# How does a nanobody hold a greasy patch ringed by charge?

The target is the signal recognition particle 19 kDa protein from Thermoprotei, possibly one domain of it. The site poses a mixed chemical problem: hydrophobic side chains lie close to lysines, a glutamate, and small polar residues. A binder must cover the greasy part without leaving polar groups unsatisfied or setting like charges against each other.

Target sequence: MNFFPKRILWLSYFDPNIPRRLGRRIPKKSLIRRPRPEEILEACKSLGIKCEINKEKRYPRLWYQESFMITAYYDGKKTELIKSLLKILQNIIRK

Starting nanobody: EVQLVESGGGLVQAGGSLRLSCVASGITVSDNYLAWYRQPPGNERDWVATIGGGLINYADSVKGRFTVSRDNAKNTLYLQMNSLEPEDTATYYCWDIDHKIWGQGTLVTVSS

Numbering runs sequentially along each chain, not by an antibody scheme. The structures and binding outcomes here are all computational estimates drawn from predicted interfaces; none has been measured.

In the starting model, binder Tyr33 in CDR1 lies over target Leu47, Ser84, Lys87 and Ile88. CDR2 supplies Thr50, Leu55 and Asn57 around Leu47, while CDR3 reaches Ile88 and Asn91. Each mutant below is compared with the current lead, the best design so far.

## 1. What happens when Leu55 in CDR2 becomes tryptophan?

The Leu55Trp mutant is a poorer predicted binder, so the starting design remains the current lead. Leu55 sits against target Leu47, Tyr74 and Ser84; with Trp55, the model finds no dependable arrangement. The much larger side chain may simply be too bulky for this spot.

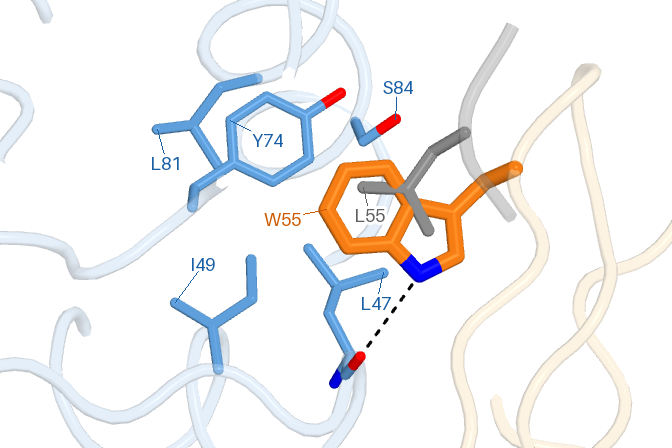
Close-up of Leu55Trp, with the old side chain gray, the new one orange, and target Leu47, Ile49, Tyr74, Leu81 and Ser84 blue. Each close-up shows one of several predicted models, with close polar atoms joined by dashes; the text counts only contacts that most of the models share.

## 2. Can Leu55Met and Ile97Leu swap one hydrophobic residue for another?

Together, these replacements are predicted to be severely damaging, and the lead stays unchanged. Leu55 covers Leu47, Tyr74 and Ser84, while Ile97 in CDR3 packs against Ile88 and its backbone hydrogen-bonds to Asn91. The mutant's pose is unreliable. Hydrophobicity alone is apparently not enough, though the pair cannot show which replacement matters more.

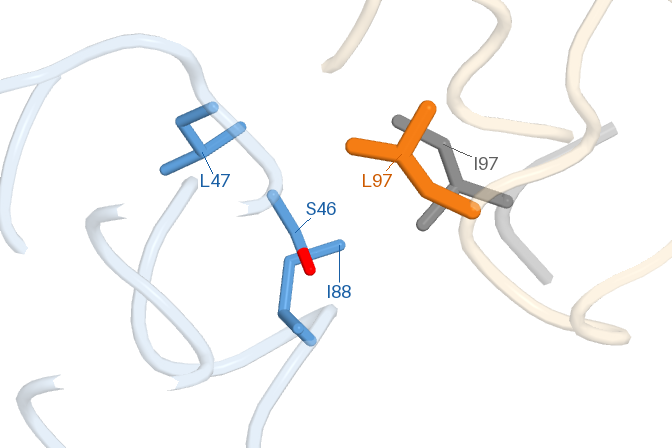
Close-up of Ile97Leu, with target Ser46, Leu47 and Ile88.

## 3. How do Gly54Leu in CDR2 and Asp98Gln in CDR3 fare together?

This double mutant is predicted to bind better and becomes the current lead, carrying both replacements forward. Gly54 had only grazed Tyr74 and Glu80; Leu54 packs on Glu80. Asp98 had bonded to Asn91 through both backbone and side chain, whereas Gln98 keeps only the backbone bond. The contacts do not reveal which replacement helps.

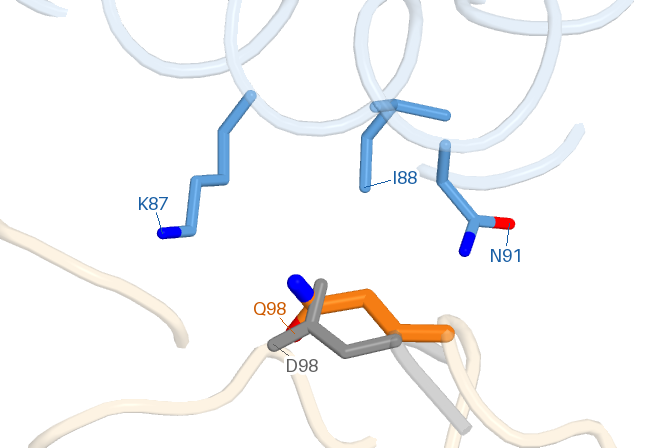
Close-up of Asp98Gln, with target Lys87, Ile88 and Asn91.

## 4. Does CDR1 accept Asp31Thr with Tyr33His?

The pair is predicted to be tolerated, with essentially no change in rank, so it is not carried forward. Asp31 had no steady target contact, and Thr31 makes only a slight one with Lys87. His33 retains Tyr33's contacts with Leu47, Ser84, Lys87 and Ile88, including the hydrogen bond to Ser84. Both side chains are aromatic and polar, which may be why the exchange is neutral.

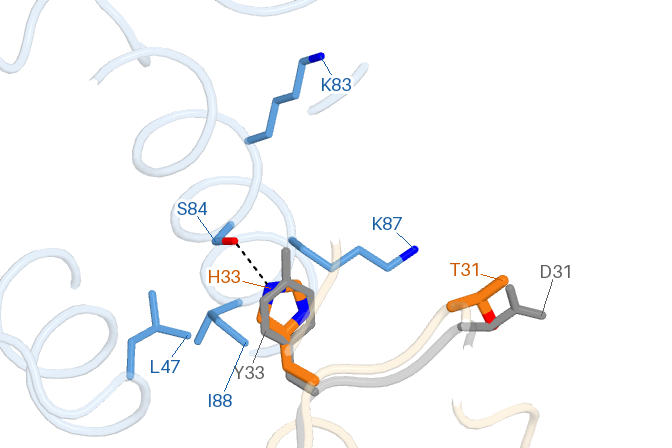
Close-up of Tyr33His and Asp31Thr, with target Leu47, Lys83, Ser84, Lys87 and Ile88.

## 5. Would a large aromatic ring at position 98, through Gln98Tyr, add useful contact?

The Gln98Tyr mutant ranks lower, and the current lead stands. Gln98 offers a backbone hydrogen bond to Asn91. Tyr98 keeps it, adds a side-chain bond to the backbone of Lys87, and packs on Lys87, Ile88 and Asn91. The contact list therefore looks richer, and does not explain the poorer prediction.

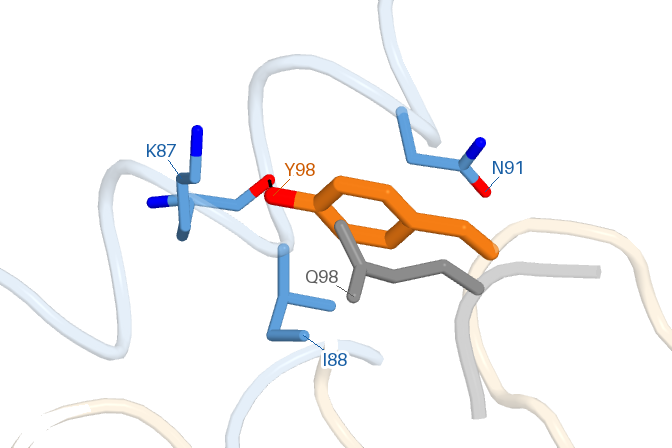
Close-up of Gln98Tyr, with target Lys87, Ile88 and Asn91.

## 6. What if polar Asn57 in CDR2 becomes greasy, as Asn57Leu?

This single replacement is predicted to be advantageous, and Leu57 joins the current lead. Asn57's side chain had hydrogen-bonded to the backbone of Leu47 and Gly48. Leu57 gives up those bonds and packs on Ile49 and Tyr74 instead. A nonpolar side chain probably suits these hydrophobic and aromatic neighbors better. Nearby, Thr50's side chain now bonds to the backbone of Leu47.

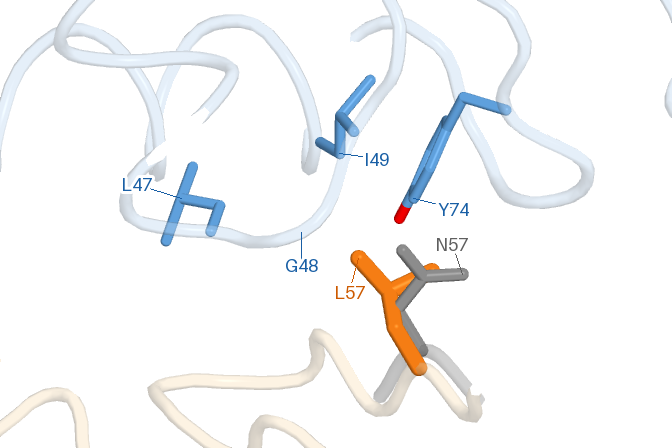
Close-up of Asn57Leu, with target Leu47, Gly48, Ile49 and Tyr74.

## 7. Does Leu57Ser recover something by making position 57 polar again?

No: the Leu57Ser mutant is predicted to bind worse, leaving Leu57 in the lead. Ser57 hydrogen-bonds to the backbone of Leu47 but loses the packing on Ile49 and Tyr74, and Thr50's own bond to Leu47 disappears. The small polar side chain likely cannot replace the lost hydrophobic contact.

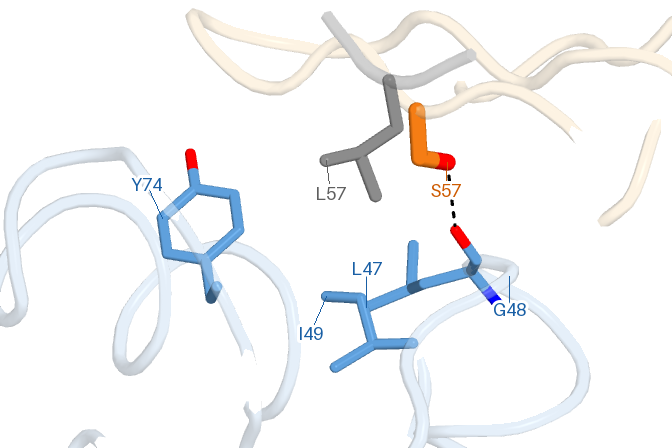
Close-up of Leu57Ser, with target Leu47, Gly48, Ile49 and Tyr74.

## 8. How does CDR2 respond to Thr50His plus Leu55Val?

The double mutant is a far poorer predicted binder, so neither replacement is kept. In the lead, Thr50 packs on Leu47 and its side chain bonds to that residue's backbone, while Leu55 packs on Tyr74. No trustworthy pose emerges after the change. Histidine is bulkier than threonine and valine is shorter than leucine, so either could disturb the fit; the mutant does not separate them.

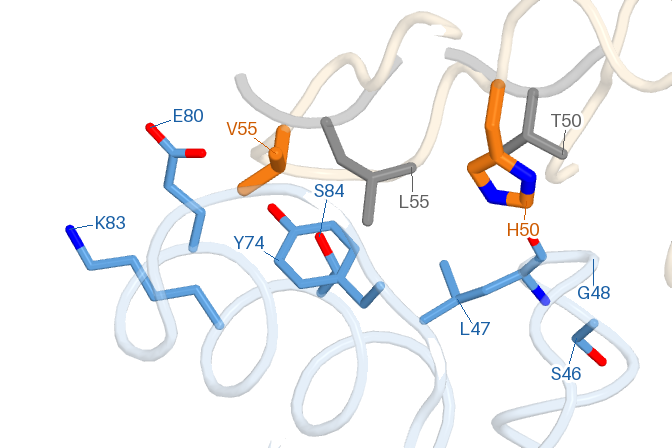
Close-up of Thr50His and Leu55Val, with target Ser46, Leu47, Gly48, Tyr74, Glu80, Lys83 and Ser84.

## 9. Is there room for Gly52Ser alongside Leu54Ile?

This pair is predicted to be strongly damaging, and the lead is unchanged. Gly52 makes only fleeting contact with Ser84; Leu54 packs on Glu80 and hydrogen-bonds to it through its backbone. The model cannot place the mutant convincingly. Adding a side chain at glycine may cause crowding, but the effect of Leu54Ile is not isolated.

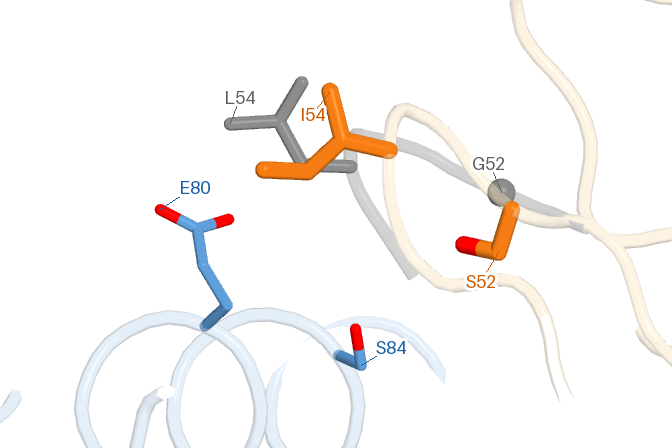
Close-up of Leu54Ile and Gly52Ser, with target Glu80 and Ser84.

## 10. What follows from trimming CDR2 with Leu54Gly and Leu57Val?

The trimmed mutant ranks higher and becomes the current lead, with Gly54 and Val57 both carried forward. Gly54 loses the side-chain packing on Glu80 but retains the backbone hydrogen bond. Val57 still packs on Tyr74, though no longer on Ile49. Fewer contacts accompany a better prediction, so the contacts do not explain the gain, nor can it be assigned to one replacement.

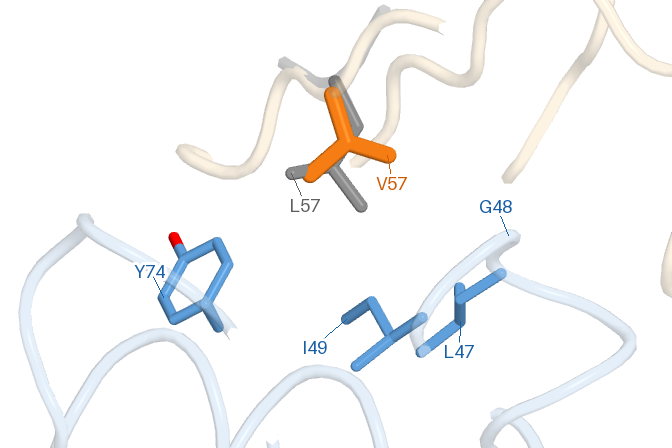
Close-up of Leu57Val, with target Leu47, Gly48, Ile49 and Tyr74.

## 11. Can Thr50Gly be combined with a return to leucine, Gly54Leu?

The combination is predicted to bind far worse, and the lead holds. Thr50 packs on Leu47 and bonds to its backbone through the side chain; Gly54 bonds to Glu80 through its own backbone. The mutant yields no settled interface. Glycine has no side chain with which to replace threonine's contacts, a plausible cause, although Gly54Leu changes at the same time.

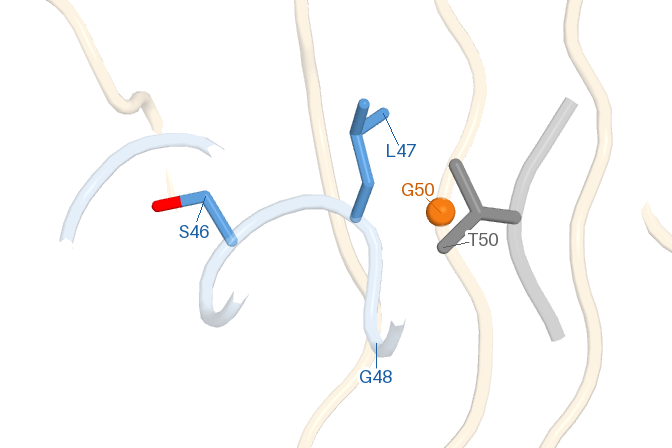
Close-up of Thr50Gly, with target Ser46, Leu47 and Gly48.

## 12. Could Tyr33Arg work at the center of CDR1?

The Tyr33Arg mutant is predicted to be severely damaging, so Tyr33 stays. Tyrosine covers Leu47, Ser84, Lys87 and Ile88 and hydrogen-bonds to Ser84. With arginine, the predicted association is no longer dependable. Placing a positive charge beside Lys87 is probably unfavorable.

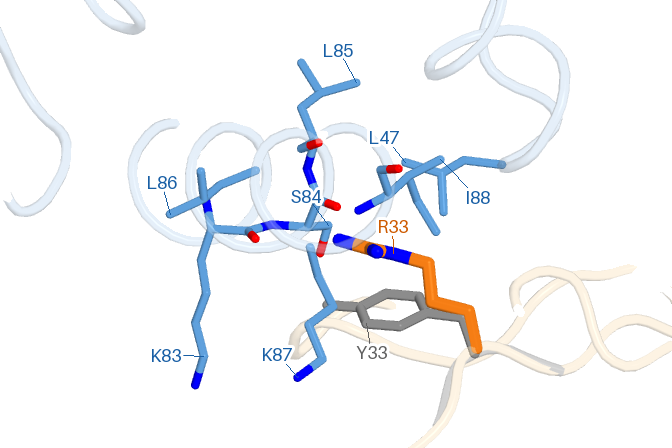
Tyr33Arg laid onto the earlier design's pose, with target Leu47, Lys83, Ser84, Leu85, Leu86, Lys87 and Ile88.

## 13. What do the near-size swaps Thr50Ile and Val57Thr do?

Together they make a far poorer predicted binder, and the current lead survives. Thr50's packing and side-chain bond at Leu47, and Val57's packing on Tyr74, give way to an uncertain pose. Isoleucine cannot make threonine's side-chain hydrogen bond, while threonine is more polar than valine. Either change may contribute; their shares remain unknown.

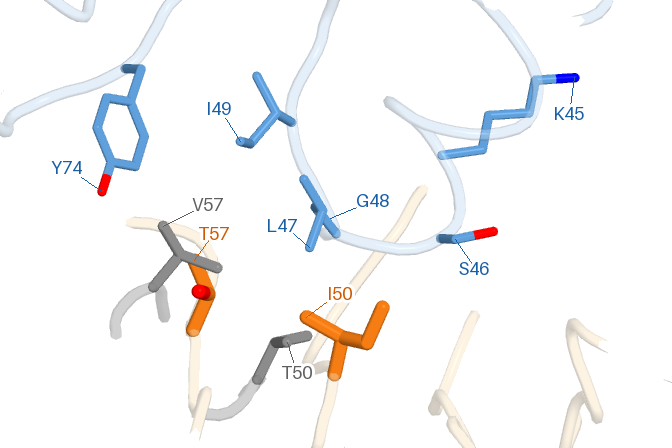
Close-up of Thr50Ile and Val57Thr, with target Lys45, Ser46, Leu47, Gly48, Ile49 and Tyr74.

## 14. Does a negative charge help at position 98, as Gln98Glu?

The Gln98Glu mutant ranks about level with the lead, so Gln98 is retained. Gln98 packs on Asn91 and hydrogen-bonds to it through the backbone. Glu98 keeps that bond and forms a salt bridge with Lys87. The opposite charges suit each other, but the new attraction may be offset by costs the contacts do not show.

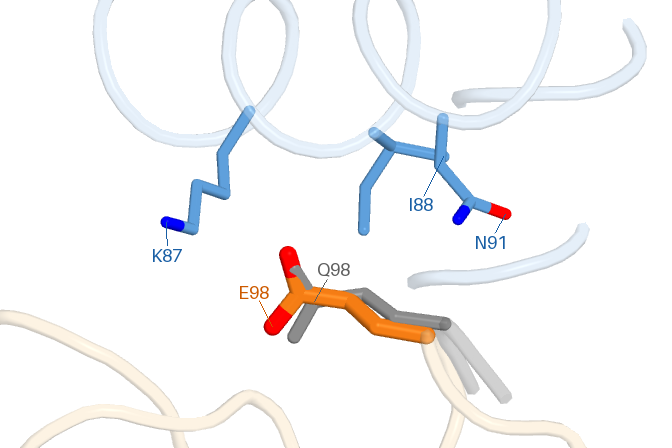
Close-up of Gln98Glu, with target Lys87, Ile88 and Asn91.

## 15. How does the nanobody take Asp31Gln together with Thr50Trp?

This double mutant is predicted to bind much worse, and the lead remains in place. Asp31 has no steady target contact, whereas Thr50 packs on Leu47 and bonds to its backbone. The altered interface cannot be modelled with confidence. Tryptophan is probably too large for threonine's place, though Asp31Gln is not tested separately.

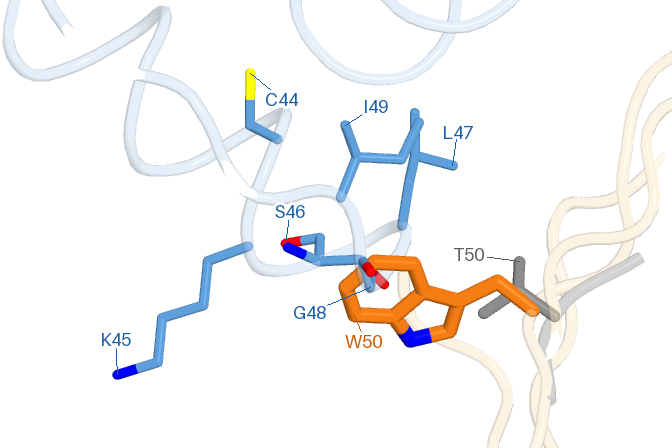
Thr50Trp laid onto the earlier design's pose, with target Cys44, Lys45, Ser46, Leu47, Gly48 and Ile49.

## 16. Does Lys100Ser matter if Lys100 has no steady contact?

It does: the Lys100Ser mutant is a poorer predicted binder, and Lys100 is kept. Neither lysine nor serine at this CDR3 position touches the target steadily, and Val57 even gains packing on Ile49. Nothing in the contacts accounts for the loss.

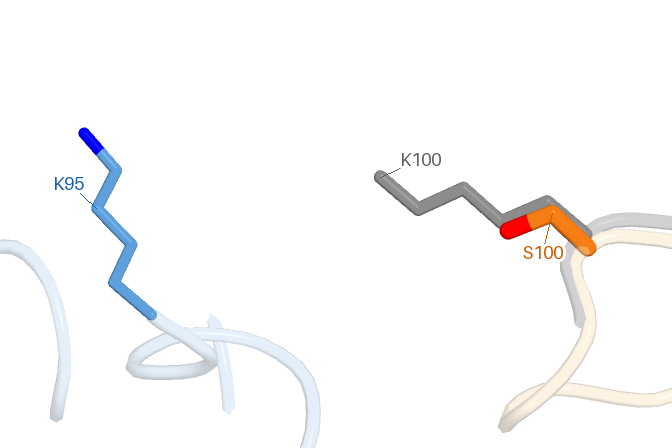
Close-up of Lys100Ser, with target Lys95.

## 17. Can Tyr33Phe and Val57Leu make the surface greasier?

The pair is predicted to be highly damaging, so the current lead is not replaced. Tyr33 contributes broad packing and a hydrogen bond to Ser84; Val57 packs on Tyr74. The mutant gives no reliable pose. Phenylalanine keeps the ring but cannot make the side-chain hydrogen bond, a likely handicap, although Val57Leu may also contribute.

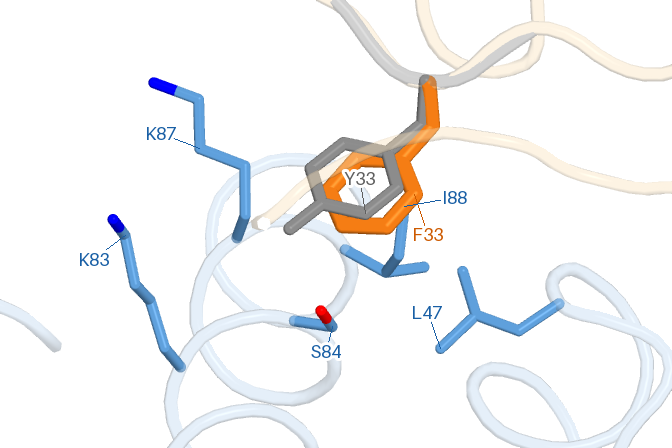
Tyr33Phe laid onto the earlier design's pose, with target Leu47, Lys83, Ser84, Lys87 and Ile88.

## Which design leads, and what does this target want?

The overall best is the mutant that introduced Gly54 and Val57 while keeping Gln98. It is predicted to bind far better than the start, from which it differs only by Asn57Val and Asp98Gln, since position 54 has returned to glycine.

Final design: EVQLVESGGGLVQAGGSLRLSCVASGITVSDNYLAWYRQPPGNERDWVATIGGGLIVYADSVKGRFTVSRDNAKNTLYLQMNSLEPEDTATYYCWDIQHKIWGQGTLVTVSS

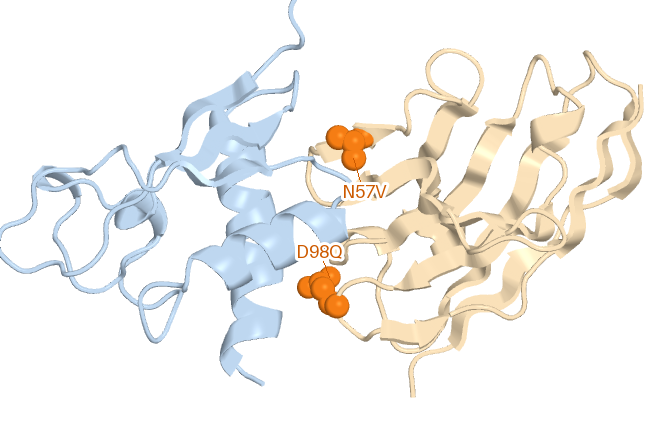
The whole final complex, with the target pale blue, the binder pale orange, and side chains that differ from the start shown as orange spheres.

The predictions favor an aromatic residue with a polar group at binder position 33, facing Leu47, Ser84, Lys87 and Ile88. Tyrosine serves, and histidine is tolerated alongside Asp31Thr; arginine is to be avoided, and phenylalanine is suspect.

At position 50, they favor threonine, small and able to hydrogen-bond to the backbone of Leu47. Every mutant replacing it fares far worse, but always with a second replacement present. Leu55 also looks worth keeping: tryptophan alone is poorer, while the methionine and valine results are entangled with other changes.

Position 57 favors a hydrophobic side chain near Tyr74. Leucine improves on asparagine and serine reverses some of that benefit; valine belongs to the best design, but its separate effect is unknown. At position 54, glycine suffices to keep the backbone bond to Glu80.

In CDR3, the backbone bond from position 98 to Asn91 persists through every replacement there. Glutamine or glutamate is preferable to tyrosine, so added bulk is no guarantee of improvement. Lys100 merits keeping even without a visible contact, and Ile97 should be changed cautiously because its role was never isolated.